A surface that mixes lysines with phenylalanines, across a helix and a neighbouring β-strand, asks a binder to accommodate charge, nonpolar side chains and backbone hydrogen-bonding groups all at once. Here it belongs to the UPF0102 protein SAMN05216340_11712 from Bacillota, and the binder is a nanobody. All structures and effects are computed, and none has been confirmed by experiment.

Target: MKNMGLWGENKAVEFLKAKNYTILARNYHSRFGEIDIIARKQNTIIFVEVKTRKNTAFGFPAEFVDYQKQQKIMKTAQLYINDNFNAEFDYRFDIIEVFHYDDNKVKFNHLKGAFEL

Starting nanobody: ELQLVESGGGLVQAGGSLTVSCAASGRSISPFDMGWSRQAPGKERELVAGILLGGSTKYADSVKGRFTISRDNAKNTLYLQMNSLKPEDTAMYYCAAMLIDAASPNQDVWEVYWGQGTQVTVSG

Predicted structure:
Amino acid sequence: MKNMGLWGENKAVEFLKAKNYTILARNYHSRFGEIDIIARKQNTIIFVEVKTRKNTAFGFPAEFVDYQKQQKIMKTAQLYINDNFNAEFDYRFDIIEVFHYDDNKVKFNHLKGAFEL
Amino acid sequence: ELQLVESGGGLVQAGGSLTVSCAASGRSISPFDMGWSRQAPGKERELVAGILLGGSTKYADSVKGRFTISRDNAKNTLYLQMNSLKPEDTAMYYCAAMLIDAASPNQDVWEVYWGQGTQVTVSG
């Protein structure tokens, strides 16, 4: 596996598509930061942070995004919203942890609404 | 752990038919939602067909009416019958199995398994 971050993002996209999310953007950049995945399900726009991990143990705690990173994501999300939408959507911030176990197995820990504006 | 091995791919003329199979081992497929995805060169992987635990099926618009997904839990095997094949169906076809390990209002944990794929090539 050459690039775990890209691999993890690709797996998260496949996972979200399988769960009927529409992918609106990947790696959306602003002067404040970056958002890994922007997706939509029904009337909700979801801003997703992807964490890729290699884990061989049972159980895993939910990953925490520190306050400074949360602020960068929220500022970048606000710019995306201003550029792309009217006021008719709900917004949500998610974390997806992608765990590589072996060549043919992945686990996903999907934390919905992991932080708020 | 669940292992998935696809077979039955090959070269077929446009308008023809082909069945691909996914043999599972290590665990029963009965508790899994199952599906087929495909990836053509230079394109993103796309979901082709899914079959849920209750037997509900879903299909991508591009294959609806031509492809049929089915499962045989006793043989631990998933199938995709492909009829009226077109050159744009040319791709590597992957079997997938998904199982929810835990669910709560704010957190879902999923196990996902994939096979190595089988190549389908439609000429003409």
């Amino acid at each position: 596996m050459k690039n775990m971050g890209l691999w993890g993002e690709n797996k998260a996209v496949e996972f979200l598509k399988a769960k009927n999310y529409t992918i609106l953007a990947r790696n959306y950049h602003s002067r404040f930061g970056e958002i890994d995945i922007i997706a939509r399900k029904q009337n909700t726009i979801i801003f997703v942070e992807v964490k890729t991990r290699k884990n061989t143990a049972f159980g895993f705690p939910a990953e925490f995004v520190d306050y400074q990173k949360q602020q960068k994501i929220m500022k970048t999300a606000q710019l995306y919203i201003n550029d792309n939408f009217n006021a008719e959507f709900d917004y949500r911030f998610d974390i997806i942890e992608v765990f590589h176990y072996d060549d043919n197995k992945v686990k996903f820990n999907h934390l919905k609404g992991a932080f708020e504006l | 752990e669940l292992q998935l091995v696809e077979s039955g791919g090959g070269l077929v003329q446009a308008g023809g038919s082909l069945t691909v199979s996914c043999a599972a081992s290590g665990r029963s497929i009965s508790p899994f939602d199952m599906g087929w995805s495909r990836q053509a060169p230079g394109k993103e992987r796309e979901l082709v067909a899914g079959i849920l635990l209750g037997g509900s099926t879903k299909y991508a618009d591009s294959v609806k009416g031509r492809f049929t997904i089915s499962r045989d839990n006793a043989k631990n095997t998933l199938y995709l019958q492909m009829n009226s094949l077109k050159p744009e169906d040319t791709a590597m076809y992957y079997c997938a199995a998904m199982l929810i390990d835990a669910a709560s209002p704010n957190q879902d944990v999923w196990e996902v398994y994939w096979g190595q794929g089988t190549q389908v090539t439609v000429s003409g």

Numbering is sequential along each chain, with no antibody scheme, and residues are the binder's unless marked as the target's. Initially, CDR3 pairs backbone to backbone with the target strand, while Met98 and Trp110 lean on the helix. Each round modifies the parent, the best design so far.

Binding under K58Y+I100L is predicted to improve. In CDR2, Lys58 only grazes target Ala18 and Asn20, whereas tyrosine hydrogen-bonds to the former's backbone and rests against the latter. Neither residue at CDR3 position 100 makes a lasting target contact. We cannot separate the substitutions here, and both carry forward.

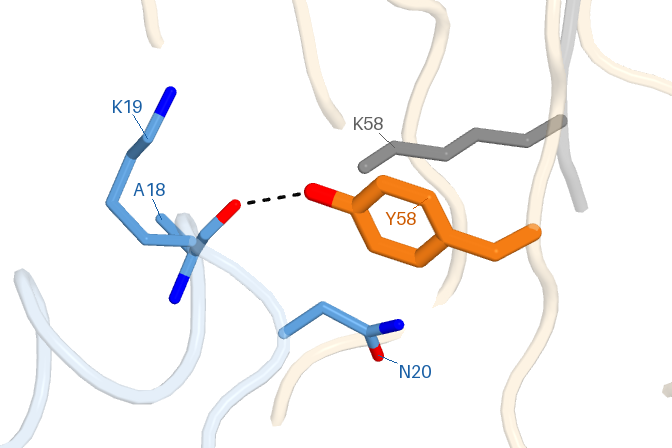
K58Y beside target Ala18, Lys19 and Asn20, with the old side chain gray, the new one orange and target residues blue. Each close-up shows one of several predicted models, with close polar atoms joined by dashes; the text goes by what most predictions agree on, which may be fewer bonds.

D108H+V109Y, placed in the parent, shifts predicted binding very unfavorably. Asp108 in CDR3 forms a salt bridge with target Lys112, and Val109 touches target Phe58. The variant cannot be placed reliably, so lost charge and added bulk are only possible explanations.

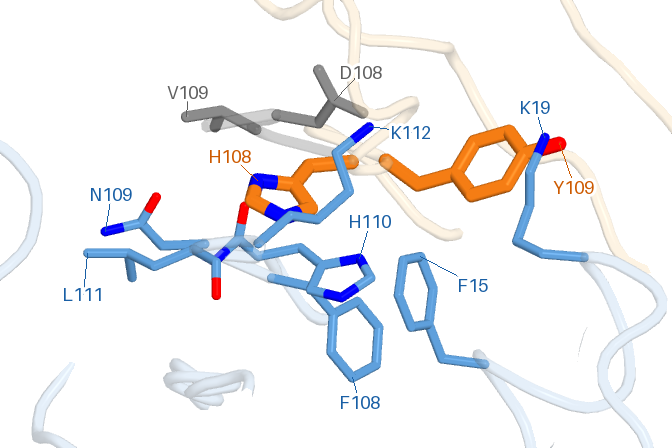
D108H+V109Y laid onto the parent's pose, near target Phe15, Lys19 and Phe108 through Lys112.

For E111Y+V112R, we'd expect much weaker binding than the parent's. Glu111 pairs with target Lys105, and Val112 sits against target Phe108. No dependable pose emerges, but removing an acid and adding arginine plausibly suits this lysine-rich strand poorly.

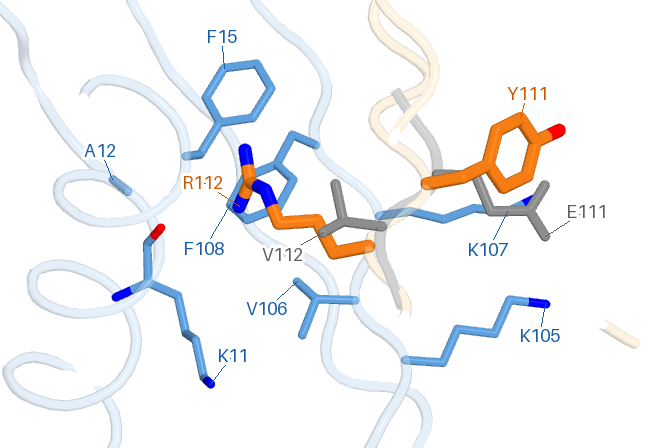
E111Y+V112R laid onto the parent's pose, near target Lys11, Phe15 and Lys105 through Phe108.

Introducing W110L is predicted to lower binding sharply. The parent's indole lies against target Phe15 and Lys19, while its backbone bonds to target Phe108, linking helix and strand. Leucine may imitate that flat ring badly, though its placement is uncertain.

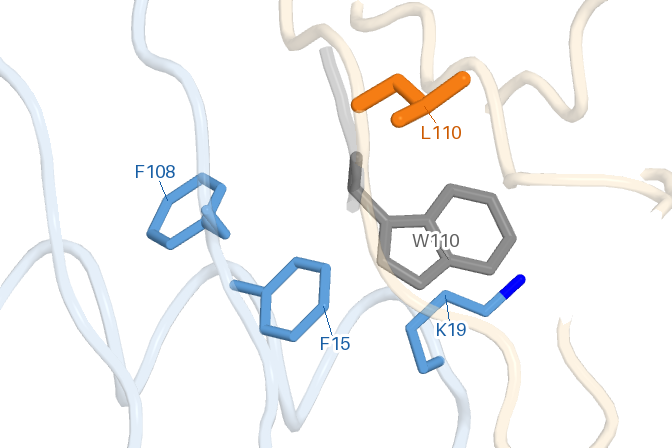
W110L laid onto the parent's pose, with target Phe15, Lys19 and Phe108.

The N106D+W110M variant shows greatly reduced binding in the prediction. Both positions keep their backbone hydrogen bonds, but Met110 no longer reaches target Lys19, and Met98 loses target Phe15, Ala18 and Lys19. Looser helix packing is a likely cause, although neither substitution is isolated.

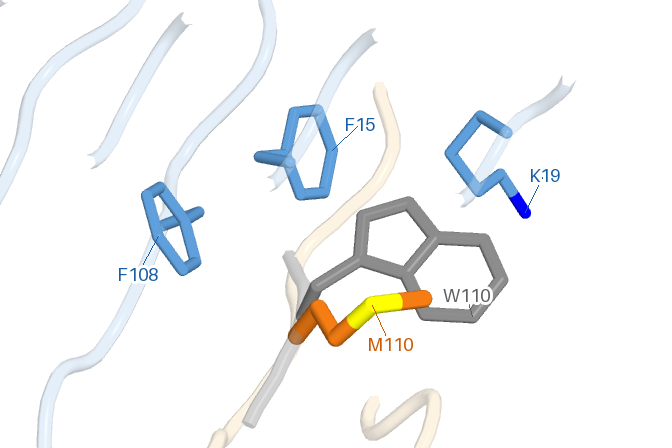
W110M with target Phe15, Lys19 and Phe108.

The D101Y variant is modelled to engage the target less strongly than the parent does. Asp101 in CDR3 forms a salt bridge with target Lys107, and tyrosine finds no stable partner. The charge appears to be the useful feature.

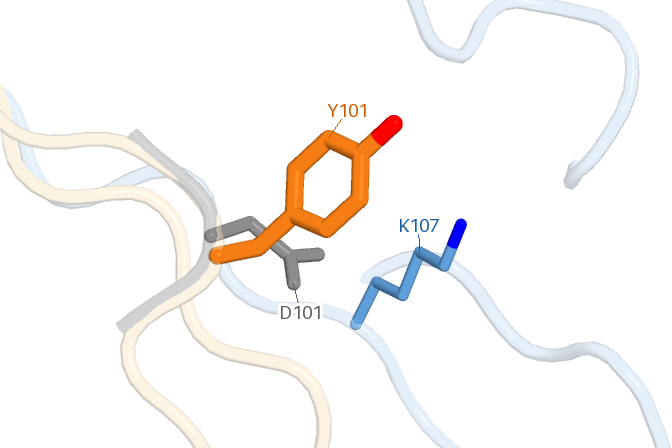
D101Y with target Lys107.

Binding under M98V+D108H is predicted to be severely impaired. In the parent, Met98 spans target Phe15, Ala18 and Lys19, and Asp108 pairs with target Lys112. Shorter reach or lost charge could each matter, but there is no trustworthy pose to inspect.

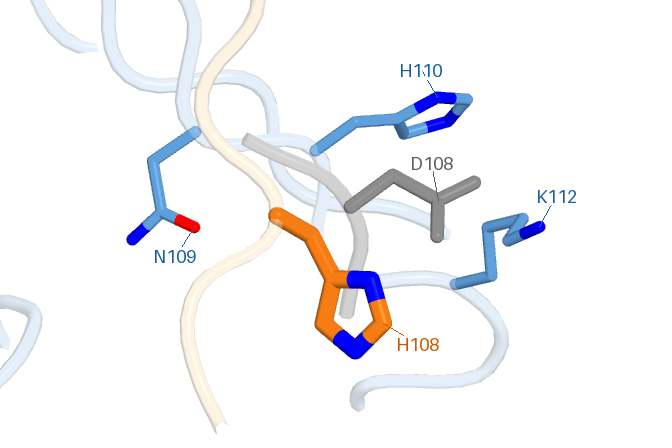
D108H laid onto the parent's pose, with target Asn109, His110 and Lys112.

M98G+W110Y moves computed binding far in the unfavorable direction. Tyr110 retains tryptophan's partners, whereas Gly98 gives up methionine's helix contacts, and framework Trp114 leaves target Lys11. New contacts, including Leu47 against target Ala18, do not compensate. The missing methionine is a reasonable suspect, but tyrosine may contribute.

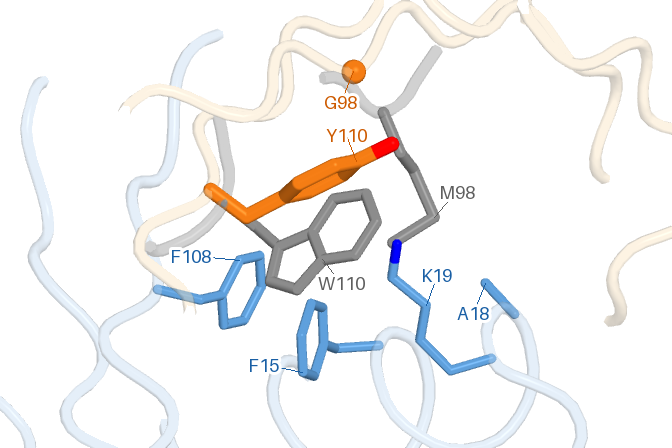
M98G+W110Y with target Phe15, Ala18, Lys19 and Phe108.

For D33L, we'd expect binding far weaker than the parent's. Asp33 in CDR1 forms a salt bridge with target Lys19, while leucine makes no persistent contact. Asp108 picks up that lysine, and Glu111 loses its bridge to target Lys105, suggesting that these charge pairs are coupled.

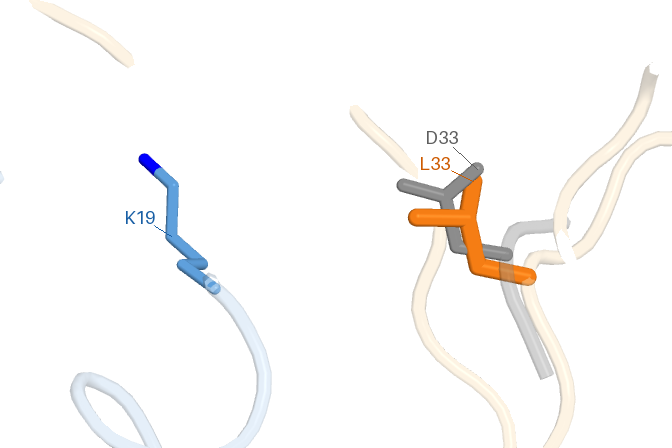
D33L with target Lys19.

Introducing E111Q lowers predicted binding greatly. Glu111 lies along target Lys105 and Lys107, forming a salt bridge with the first. The variant has no reliable pose, but because glutamine keeps nearly the same shape, the negative charge is probably what counts.

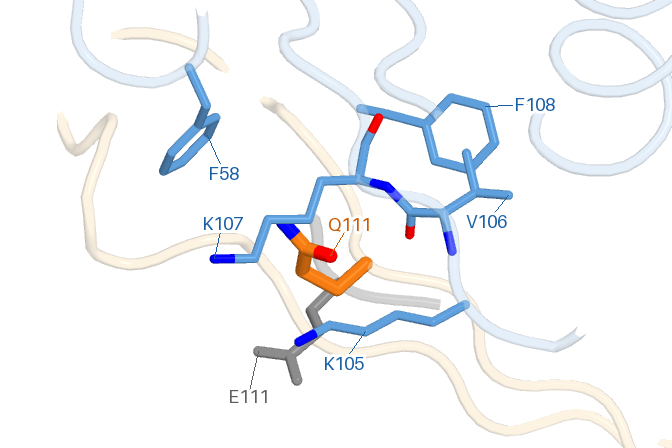
E111Q laid onto the parent's pose, with target Phe58 and Lys105 through Phe108.

The Y113D variant shows much reduced modelled binding. At the end of CDR3, Tyr113 rests against target Lys105, and aspartate replaces that packing with a salt bridge. Perhaps a ring covering the lysine's hydrocarbon stem is worth more than another acid, since Glu111 already meets its charge.

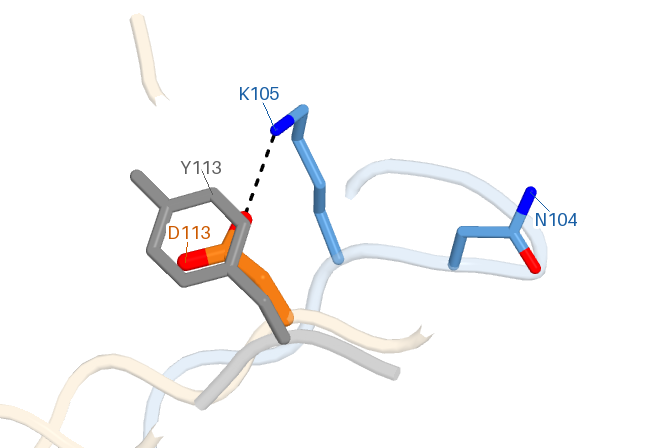
Y113D with target Asn104 and Lys105.

The N106Y+E111Q variant is predicted to engage the target far less strongly than the parent. Asn106 ordinarily bonds through its backbone to target Lys112, and Glu111 pairs with target Lys105. The variant's placement is unresolved, and since E111Q alone is so costly, we learn little about Tyr106.

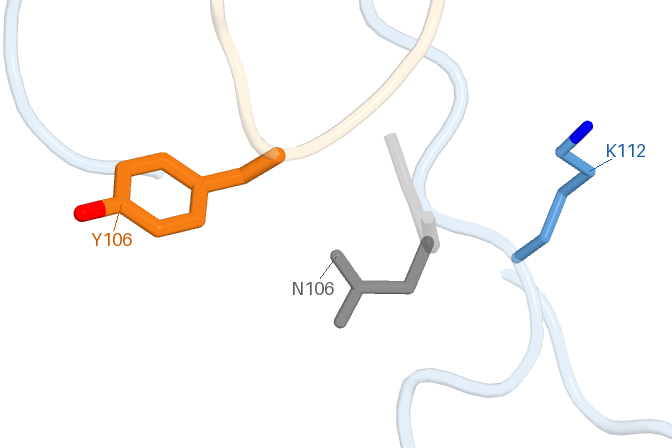
N106Y laid onto the parent's pose, with target Lys112.

Computed binding under E111L is heavily impaired. Leucine still touches target Lys107 but loses target Lys105. The pose shifts, and Asp101's salt bridge goes too. As with glutamine, a neutral side chain seems unable to stand in for the acid.

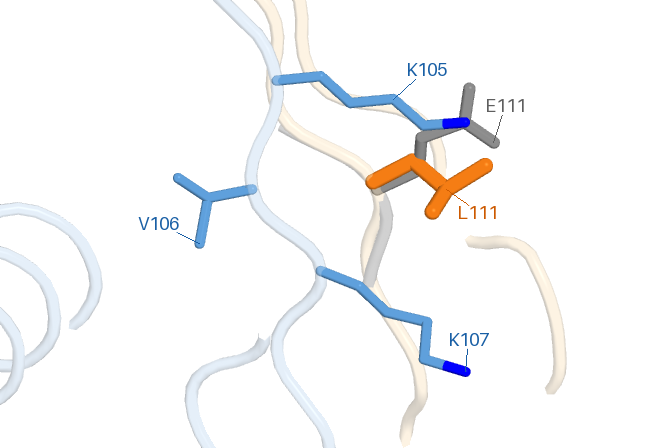
E111L with target Lys105, Val106 and Lys107.

W110A, placed in the parent, shifts predicted binding unfavorably. Alanine keeps the backbone bond and touches target Phe15 and Phe108, but not target Lys19. Met98 also loses part of its helix packing, and Asp101 its salt bridge. The penalty is milder than leucine's, so size alone cannot explain this position.

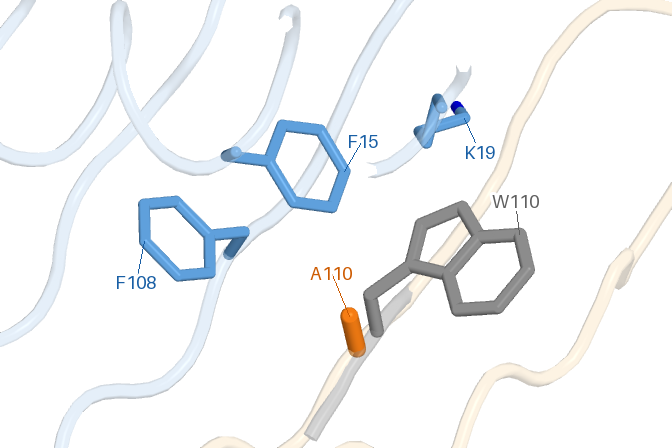
W110A with target Phe15, Lys19 and Phe108.

For W110I, we'd expect much weaker binding than the parent's. Isoleucine retains target Phe15 and the backbone bond, but loses target Lys19, the pose moves, and Met98 comes off the helix. Tryptophan may help seat Met98, though the contacts do not fully explain why alanine is better tolerated.

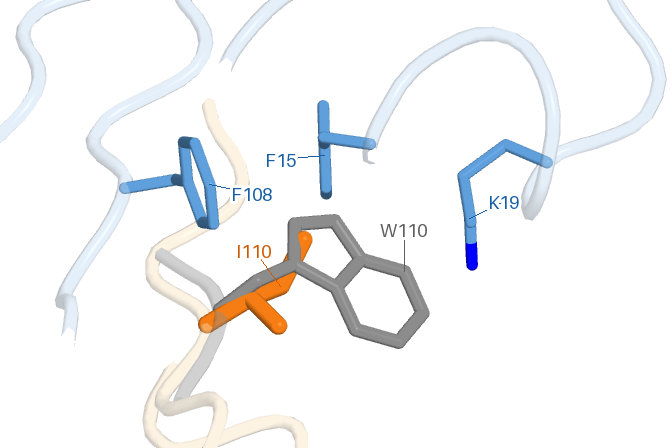
W110I with target Phe15, Lys19 and Phe108.

Introducing D108E is predicted to raise binding. Glutamate preserves the backbone bond to target His110 and the salt bridge to target Lys112, and now also lies against that lysine. The extra methylene presumably adds packing without sacrificing charge. This variant becomes the parent.

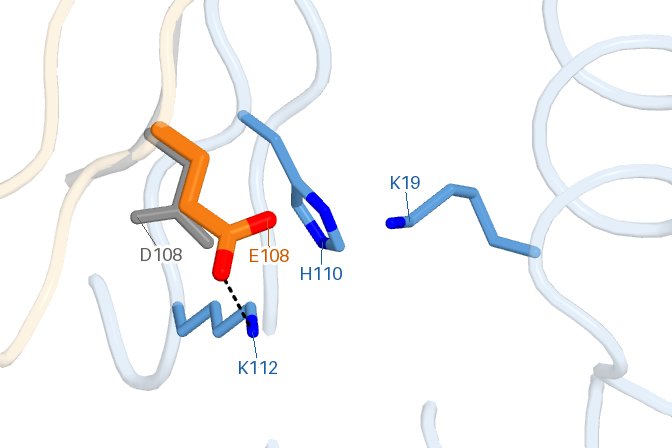
D108E with target Lys19, His110 and Lys112.

The Y58K variant shows improved predicted binding. In this parent, Tyr58 only brushes target Ala18, whereas the restored lysine hydrogen-bonds to that residue's backbone and to target Asn20. A flexible donor may reach the helix end more easily in this background, and the substitution is kept.

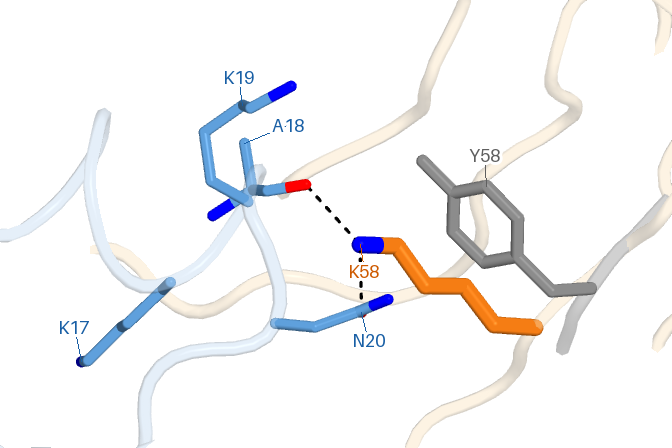
Y58K with target Lys17, Ala18, Lys19 and Asn20.

The best design of the series therefore differs from the start by I100L+D108E, and is predicted to bind far better, with a confidently modelled interface. Leu100 is never tested alone, and direct contacts do not explain any contribution it makes.

Final nanobody: ELQLVESGGGLVQAGGSLTVSCAASGRSISPFDMGWSRQAPGKERELVAGILLGGSTKYADSVKGRFTISRDNAKNTLYLQMNSLKPEDTAMYYCAAMLLDAASPNQEVWEVYWGQGTQVTVSG

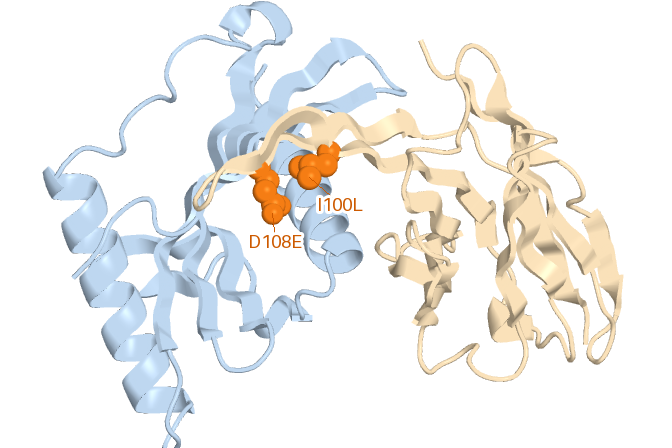
The final complex, with the target pale blue, the binder pale orange and the I100L+D108E side chains as orange spheres.

The predictions favor a binder whose backbone, at positions 106, 108, 110, 112 and 114, pairs along the target strand and its adjoining loop, with acids facing the lysines. That means Glu111 for target Lys105, Asp101 for target Lys107, and glutamate over aspartate at 108 for target Lys112. Asp33 is also worth keeping, although its bridge to target Lys19 is not evident in the final model.

Against the helix, they favor tryptophan at 110 and, in the final background, lysine at 58 as a hydrogen-bond donor. Nonpolar packing by Met98, Val109 and Val112 looks useful too, though these change only in pairs. They disfavor neutralizing the interface acids, replacing Trp110 with an aliphatic residue, or trading Tyr113's ring for another negative charge.